The target was a DUF433 domain-containing protein from the Bacteroidota/Chlorobiota group.

Target sequence: MINDYIEVNPRKLGGTPVFRETRIPVYVLFDYLEEGYTVEAFLDQYDIDPDLVYGFMRALRGTFVTEEEIQA

Starting nanobody, numbered sequentially along the chain: QVQLVESGGGLVQAGGSLKVSCAASGRDSDRYILAWFRQAPGKEREFVSGITLVGRAHYADSVKGRFTISRDNTKNTVSLQMDSLKPEDTAVYYCAAGRPPGPYLDDLSDVDYWGQGTQVTVSS

All structures and binding effects described here are model predictions, not experimental measurements.

## Mutant 1: P100H

After P100H, the binder was predicted to bind more loosely. In CDR3, Pro100 had rested against the target's Tyr46 and hydrogen-bonded to Asp47, backbone to backbone. The histidine mutant could not be placed reliably on the target, so the rigid proline may have been shaping the loop for that pairing. The starting design remained the incumbent.

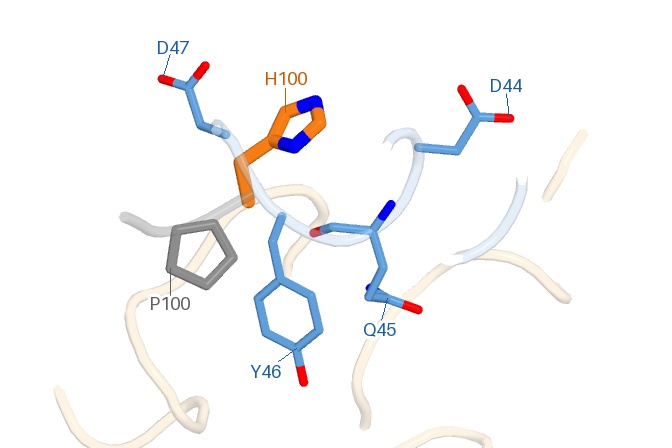
P100H near the target's Asp44, Gln45, Tyr46 and Asp47, with the old side chain gray, the new one orange and target residues blue. Each close-up shows one of several predicted models, with close polar atoms joined by dashes; the description keeps to bonds found in a majority of the models.

## Mutant 2: V54P and P103A

With V54P and P103A, the predicted hold on the target tightened. In CDR2, Pro54 covered the same target residues as valine had: Asp31, Tyr32, Glu35 and Tyr37. In CDR3, Ala103 kept contact with the target's Pro25, gave up Arg23 and added a backbone hydrogen bond to Tyr46. Elsewhere, the binder's Arg56 reached the target's Tyr27, while Leu53 lost its backbone hydrogen bond to Gln45.

Proline may have stiffened CDR2, and removing one from CDR3 freed a backbone NH, but neither edit was tested alone. Both were carried forward.

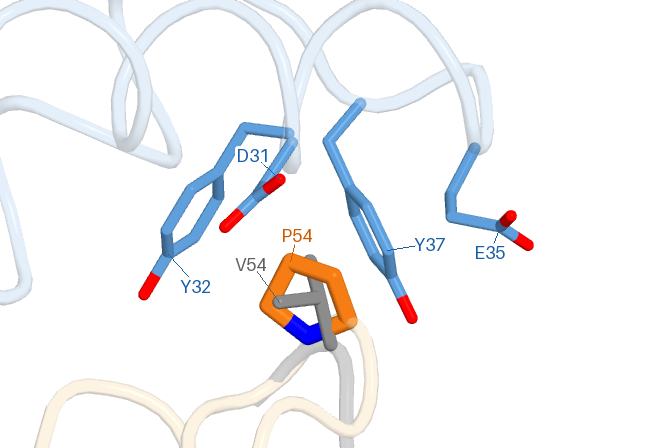
V54P beside the target's Asp31, Tyr32, Glu35 and Tyr37.

## Mutant 3: D110Y

D110Y left predicted complex formation essentially unaffected. Asp110 in CDR3 had no lasting contact with the target, and tyrosine only grazed the target's Asp47. The position seemed too peripheral for a ring to help, and the incumbent stayed.

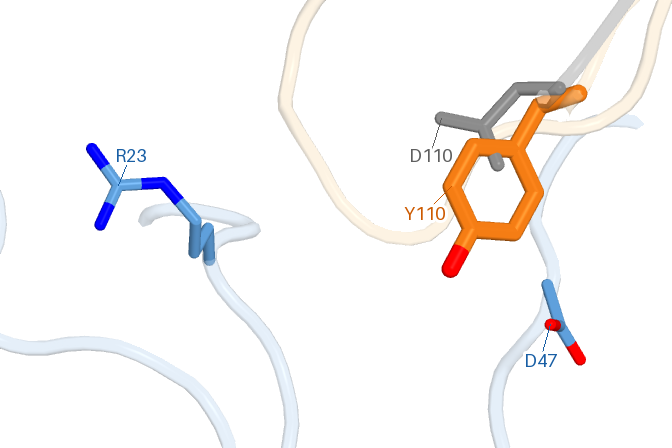
D110Y with the target's Arg23 and Asp47.

## Mutant 4: R99F and G102T

Against the incumbent, R99F with G102T lost on predicted binding. Phe99 in CDR3 lay along the target from Asp44 to Asp47, but could not replace arginine's hydrogen bond to the Asp44 backbone. Thr102 leaned on the target's Arg23, which glycine had only brushed.

The binder's Arg56 gained packing against Asp31, but Pro100 lost its grip on Tyr46 and Asp47, and Pro101 also left Asp47. Either edit could have displaced the loop, and both were dropped.

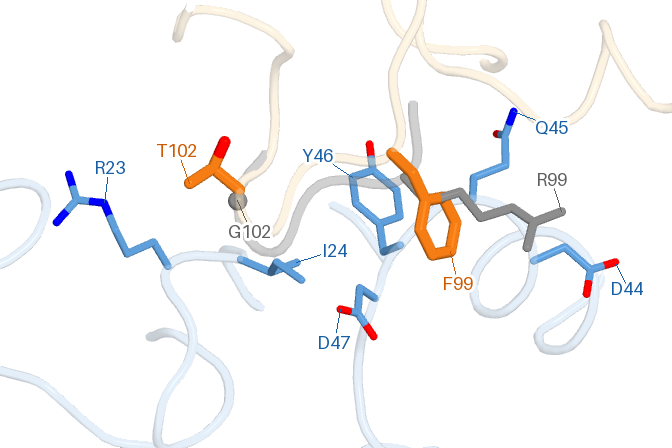
R99F and G102T with the target's Arg23, Ile24 and Asp44 through Asp47.

## Mutant 5: L53V

The L53V mutant engaged the target less strongly than the incumbent in the prediction, and was discarded. Both side chains at this CDR2 position met the target's Tyr32, Tyr37 and Gln45. The unchanged partners did not explain the loss, though the shorter valine may have filled the space between them less snugly.

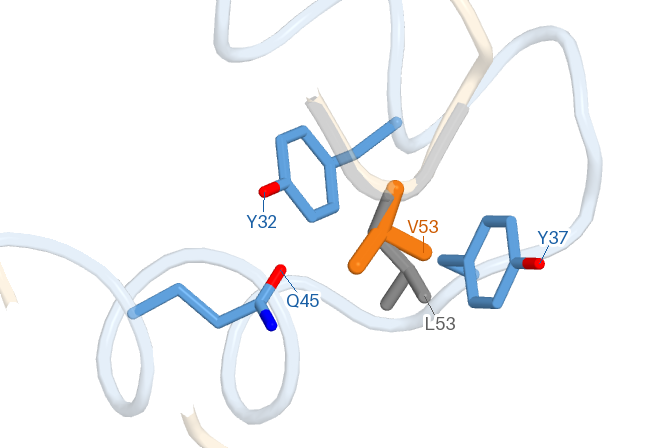
L53V among the target's Tyr32, Tyr37 and Gln45.

## Mutant 6: T52H and P54R

Introducing T52H and P54R brought a steep decline in predicted binding. In CDR2, Thr52 had skimmed the target's Tyr32 and Tyr46, while Pro54 sat against Asp31, Tyr32, Glu35 and Tyr37. No dependable bound arrangement emerged for the mutant. Arginine might seem suited to those acidic neighbors, but either larger side chain could have crowded the site. Neither edit was kept.

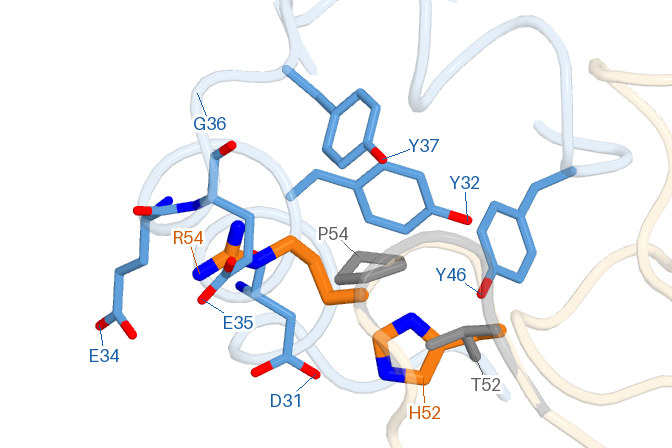
P54R and T52H laid onto the earlier design's pose, near the target's Asp31, Tyr32, Glu35, Tyr37 and Tyr46.

## Mutant 7: Y32N

After Y32N, the binder was expected to bind about as before. The binder's Tyr32, in CDR1, had made a backbone hydrogen bond to the target's Gln45, which asparagine scarcely reached. Meanwhile, the binder's Arg99 gained a hydrogen bond to the target's Tyr46 backbone. The ring appeared dispensable, but removing it offered no advantage, so the incumbent stood.

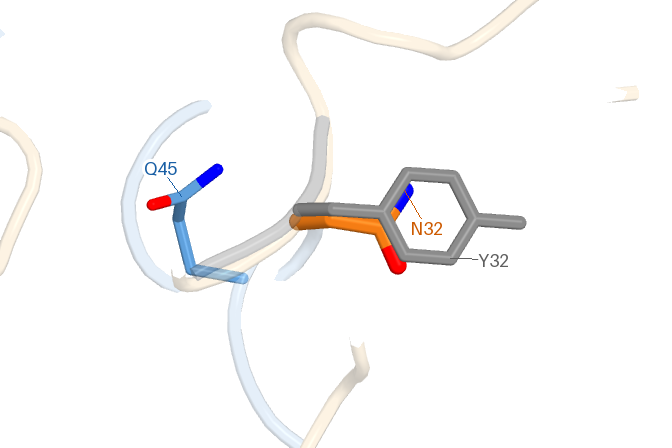
Y32N beside the target's Gln45.

## Mutant 8: L53M

With L53M, the modelled hold on the target was about unchanged. Methionine nestled against the target's Tyr32, Tyr37 and Gln45, just as leucine did. Taken with the valine result, this suggested that the site needed a hydrophobic side chain of sufficient reach, with some freedom in shape. Leucine stayed.

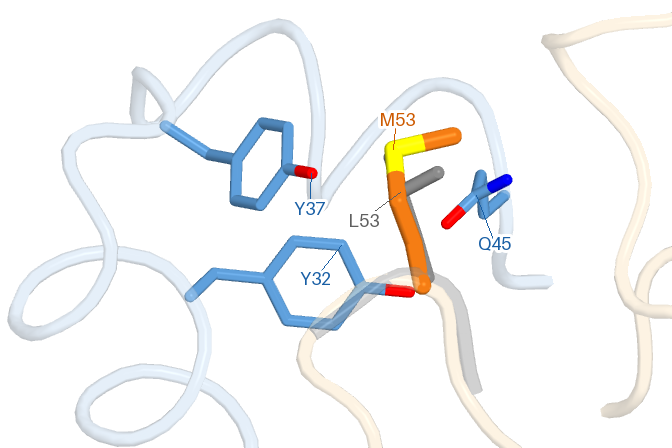
L53M among the target's Tyr32, Tyr37 and Gln45.

## Mutant 9: D30S, R31S and P54G

Together, D30S, R31S and P54G strongly disfavored predicted complex formation. In CDR1, Asp30 had made a backbone hydrogen bond to the target's Gln45, and Arg31 had lain against Asp44 and formed a salt bridge with it. The mutant had no trustworthy placement. Shrinking the binder's Arg31 and Pro54 removed contact surface from both loops, and glycine may also have slackened CDR2. The causes could not be separated, and all the edits were dropped.

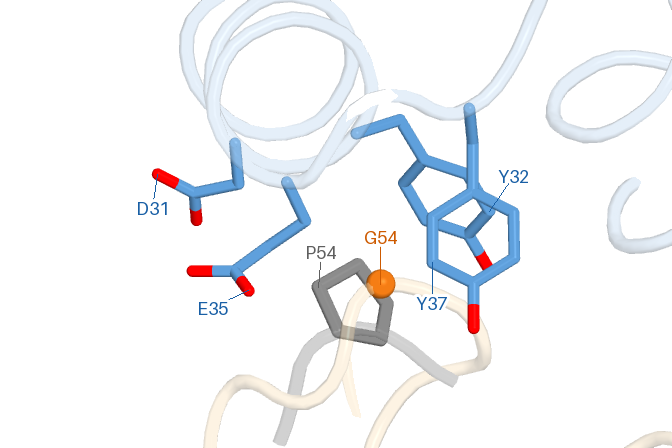
P54G beside the target's Asp31, Tyr32, Glu35 and Tyr37.

## Mutant 10: I33M

Against the incumbent, I33M won on predicted binding and was carried forward. Ile33 in CDR1 had touched the target's Gln45 and Tyr46, whereas methionine kept only Tyr46. The contacts alone did not account for the gain. A flexible, unbranched side chain may simply have settled against the ring more comfortably.

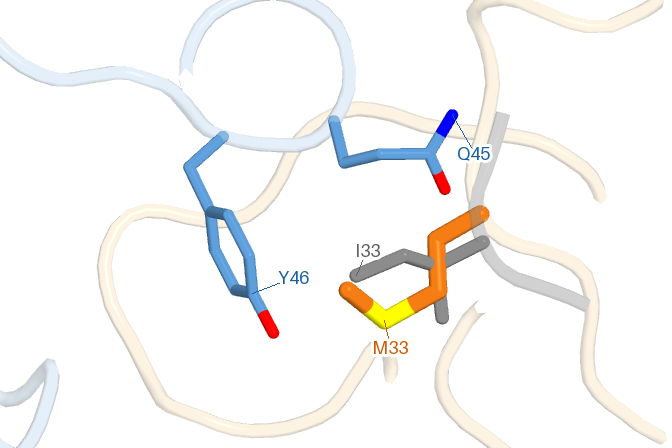
I33M next to the target's Gln45 and Tyr46.

## Mutant 11: R56N, P101K and G102S

The mutant combining R56N, P101K and G102S was predicted to engage the target more strongly than the incumbent. In CDR2, Asn56 hydrogen-bonded to the target's Asp31, replacing arginine's salt bridge there and giving up its contact with Tyr27. In CDR3, Lys101 preserved proline's backbone pairing with the target's Arg23 and its contact with Asp47, and added a salt bridge to that aspartate. Ser102 settled against Arg23.

The new charge pair was a plausible source of the gain, though no mutant isolated it. All three edits entered the incumbent.

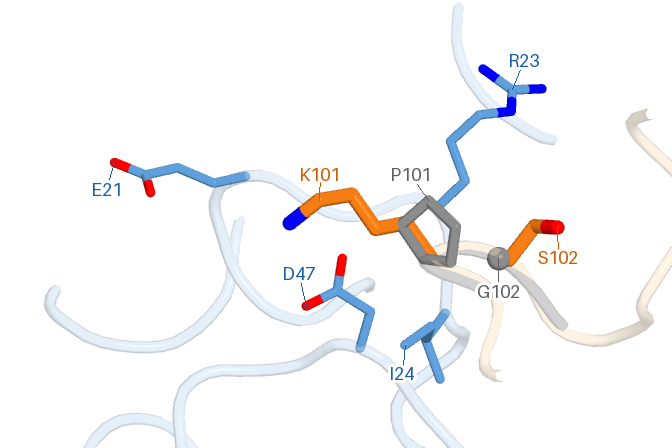
P101K and G102S with the target's Glu21, Arg23, Ile24 and Asp47.

## Mutant 12: M33Y

Introducing M33Y produced a decline in predicted binding. Methionine had pressed against the target's Tyr46, but tyrosine made only glancing contact with it and Gln45. The binder's Tyr32 and Leu53 gained backbone hydrogen bonds to Gln45, and Thr52 met the target's Tyr32, while Pro54 lost Asp31. The rigid ring seemed to shift its neighbors without fitting well itself. Methionine was retained.

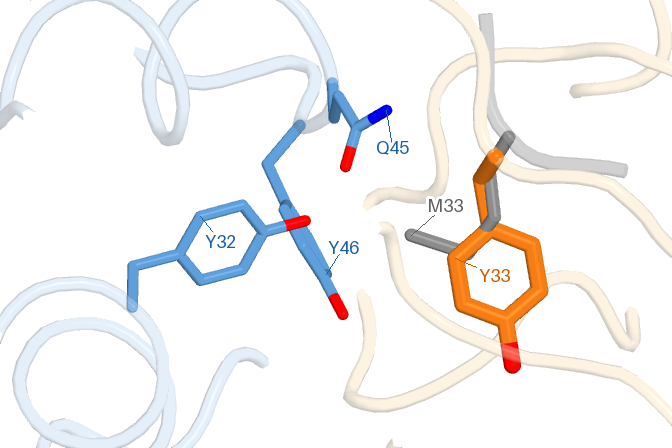
M33Y with the target's Tyr32, Gln45 and Tyr46.

## Mutant 13: A103H

After A103H, the binder was predicted to bind more tightly. His103 in CDR3 kept alanine's contact with the target's Pro25 and its backbone hydrogen bond to Tyr46, and extended to Tyr27 and Val28. The ring apparently covered a largely nonpolar patch beyond alanine's reach. That seemed to outweigh the binder's Pro54 leaving Tyr37 and Ser102 leaving Arg23. This mutant became the incumbent.

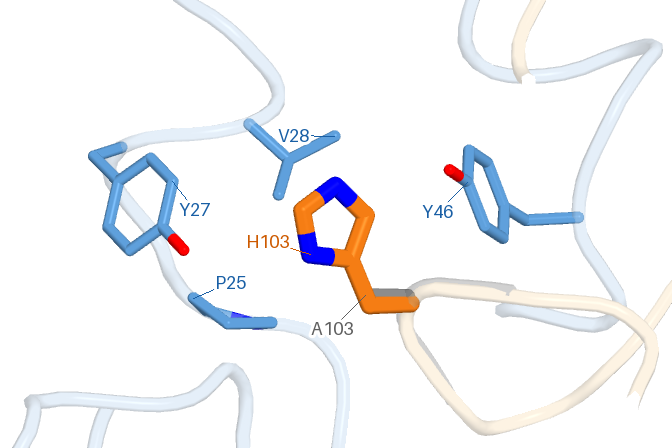
A103H with the target's Pro25, Tyr27, Val28 and Tyr46.

## Mutant 14: G98Q

With G98Q, the computed hold on the target loosened sharply. Gly98 in CDR3 had only brushed the target's Gln45, and glutamine found no steady partner. The binder's His103 lost Tyr27 and its hydrogen bond to Tyr46, and Asp30 lost its bond to Gln45. New contacts, from the binder's Met33 to Gln45, His103 to the Arg23 backbone and Tyr104 to Leu13, did not compensate.

Glycine probably allowed a loop shape that a side chain disturbed, showing how a residue can matter with little direct contact. It stayed.

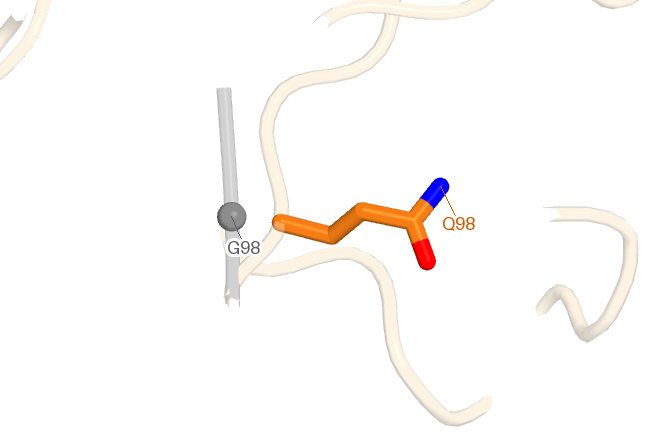
G98Q, with no target residue close enough to be drawn.

## Mutant 15: P54L and G98L

P54L with G98L heavily disfavored complex formation in the model. Leu54 kept the target's Asp31 and Tyr32 and exchanged Glu35 for Tyr37, while Leu98 found no stable contact. The binder's Asp30 again lost its bond to Gln45, Arg31 stopped packing against Asp44, and Leu53 left the target's Tyr32. The binder's Met33 gained Gln45, and Ser102 and His103 hydrogen-bonded to Arg23.

The resemblance to G98Q pointed to the loss of glycine, although P54L may have contributed. Both edits were discarded.

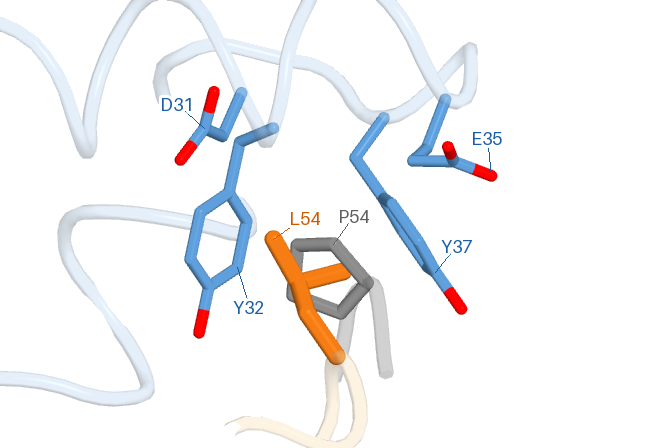
P54L beside the target's Asp31, Tyr32, Glu35 and Tyr37.

## Mutant 16: R31W, T52I and S102L

Against the incumbent, R31W, T52I and S102L together lost badly on predicted binding. The binder's Arg31 had engaged the target's Asp44 and Gln45, while Thr52 and Ser102 had only skirted the surface. The model could not settle on a complex, leaving no new contacts to explain the loss. Added hydrophobic bulk in any of the three loops might have interfered, and none of the edits was kept.

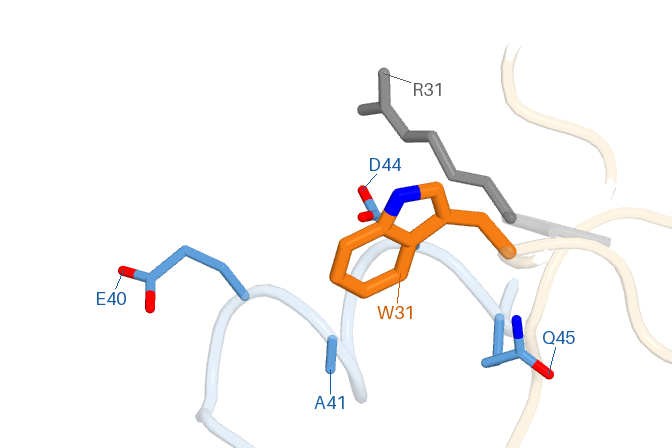
R31W laid onto the earlier design's pose, near the target's Glu40, Ala41, Asp44 and Gln45.

## Mutant 17: M33H

The M33H mutant was predicted to engage the target less strongly than the incumbent. Histidine kept methionine's contact with the target's Tyr46, hydrogen-bonded to it and also touched Gln45. These richer contacts did not explain the outcome. As with tyrosine, a stiff, polar ring may have suited the space less well than methionine, which stayed.

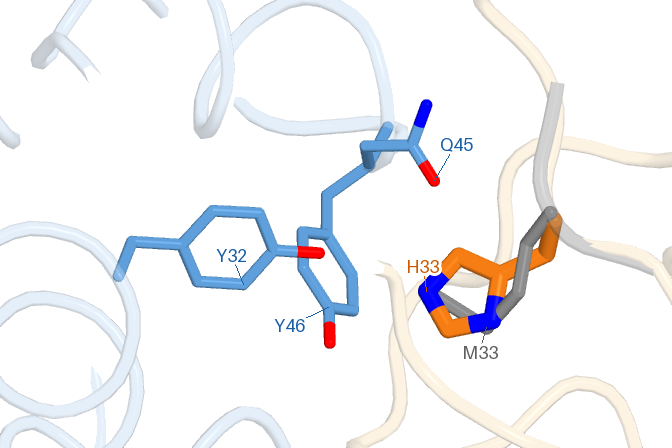
M33H with the target's Tyr32, Gln45 and Tyr46.

## Mutant 18: R99K

Introducing R99K gave no clear shift in predicted binding. Lysine reproduced arginine's hydrogen bond to the target's Asp44 backbone and its contacts with Gln45 and Tyr46, and also reached Asp47. A long, positively charged hydrogen-bond donor seemed sufficient here. The incumbent kept arginine.

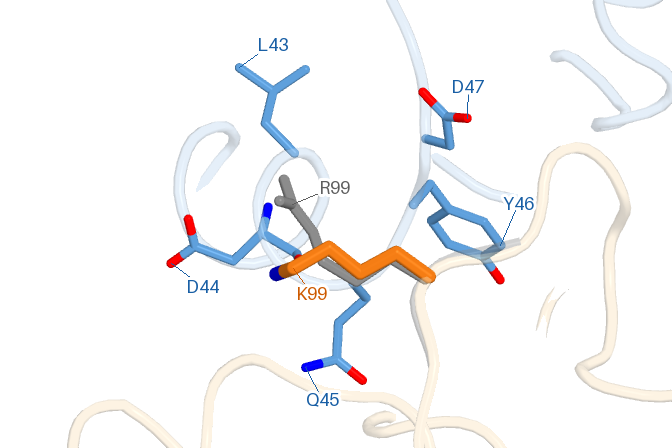
R99K along the target's Leu43 through Asp47.

## Mutant 19: D30S and R31F

After D30S and R31F, the binder was expected to bind much as before. Both CDR1 positions kept their backbone hydrogen bonds to the target's Gln45, and Phe31 still lay against Asp44, without the salt bridge. That charge pair thus appeared dispensable when packing survived. The tie also made D30S a less likely culprit in mutant 9. The incumbent was unchanged.

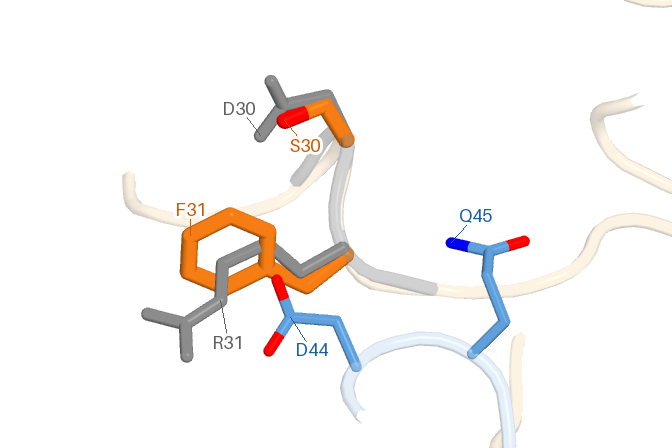
R31F and D30S beside the target's Asp44 and Gln45.

## The final design and what the predictions favored

The best design was mutant 13, which differed from the start by I33M, V54P, R56N, P101K, G102S and P103H, the last by way of alanine. Its predicted binding was far better than the starting nanobody's, and its interface was modelled with confidence.

Final sequence: QVQLVESGGGLVQAGGSLKVSCAASGRDSDRYMLAWFRQAPGKEREFVSGITLPGNAHYADSVKGRFTISRDNTKNTVSLQMDSLKPEDTAVYYCAAGRPKSHYLDDLSDVDYWGQGTQVTVSS

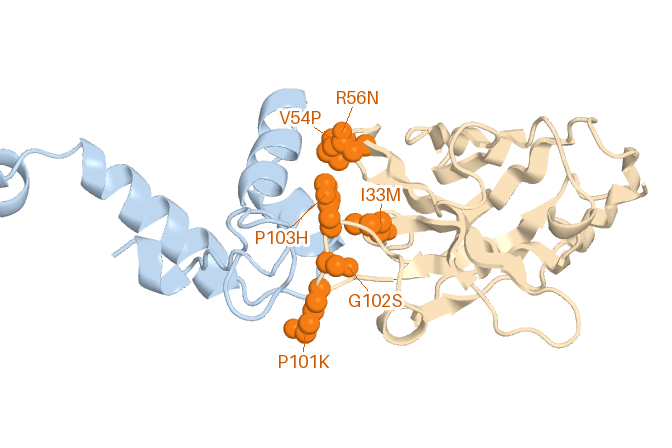
The final complex, with the target pale blue, the binder pale orange and side chains that differ from the start as orange spheres.

The predictions favored a binder that gripped the target's loop edge from Asp44 to Asp47, using backbone hydrogen bonds from binder positions 30, 31, 100 and 103. Around these, they favored flexible methionine at 33 against Tyr46, arginine or lysine at 99, proline at 100, and histidine at 103 reaching Pro25, Tyr27 and Val28. Lysine at 101, paired with the target's Asp47, was supported only as part of a combination.

On the target's helical face and the adjoining Tyr37, the models favored leucine or methionine at binder position 53. Compact proline at 54 and asparagine at 56 met the target's Asp31, though each arrived with other edits. The untested framework Asn73 hydrogen-bonded to Tyr37.

The predictions argued against replacing the binder's Gly98, putting histidine at 100, shortening 53 to valine, or placing tyrosine or histidine at 33. Combinations that enlarged Thr52 or replaced Pro54 also fared very poorly. Overall, they favored preserving loop shape and close fit over simply adding contacts.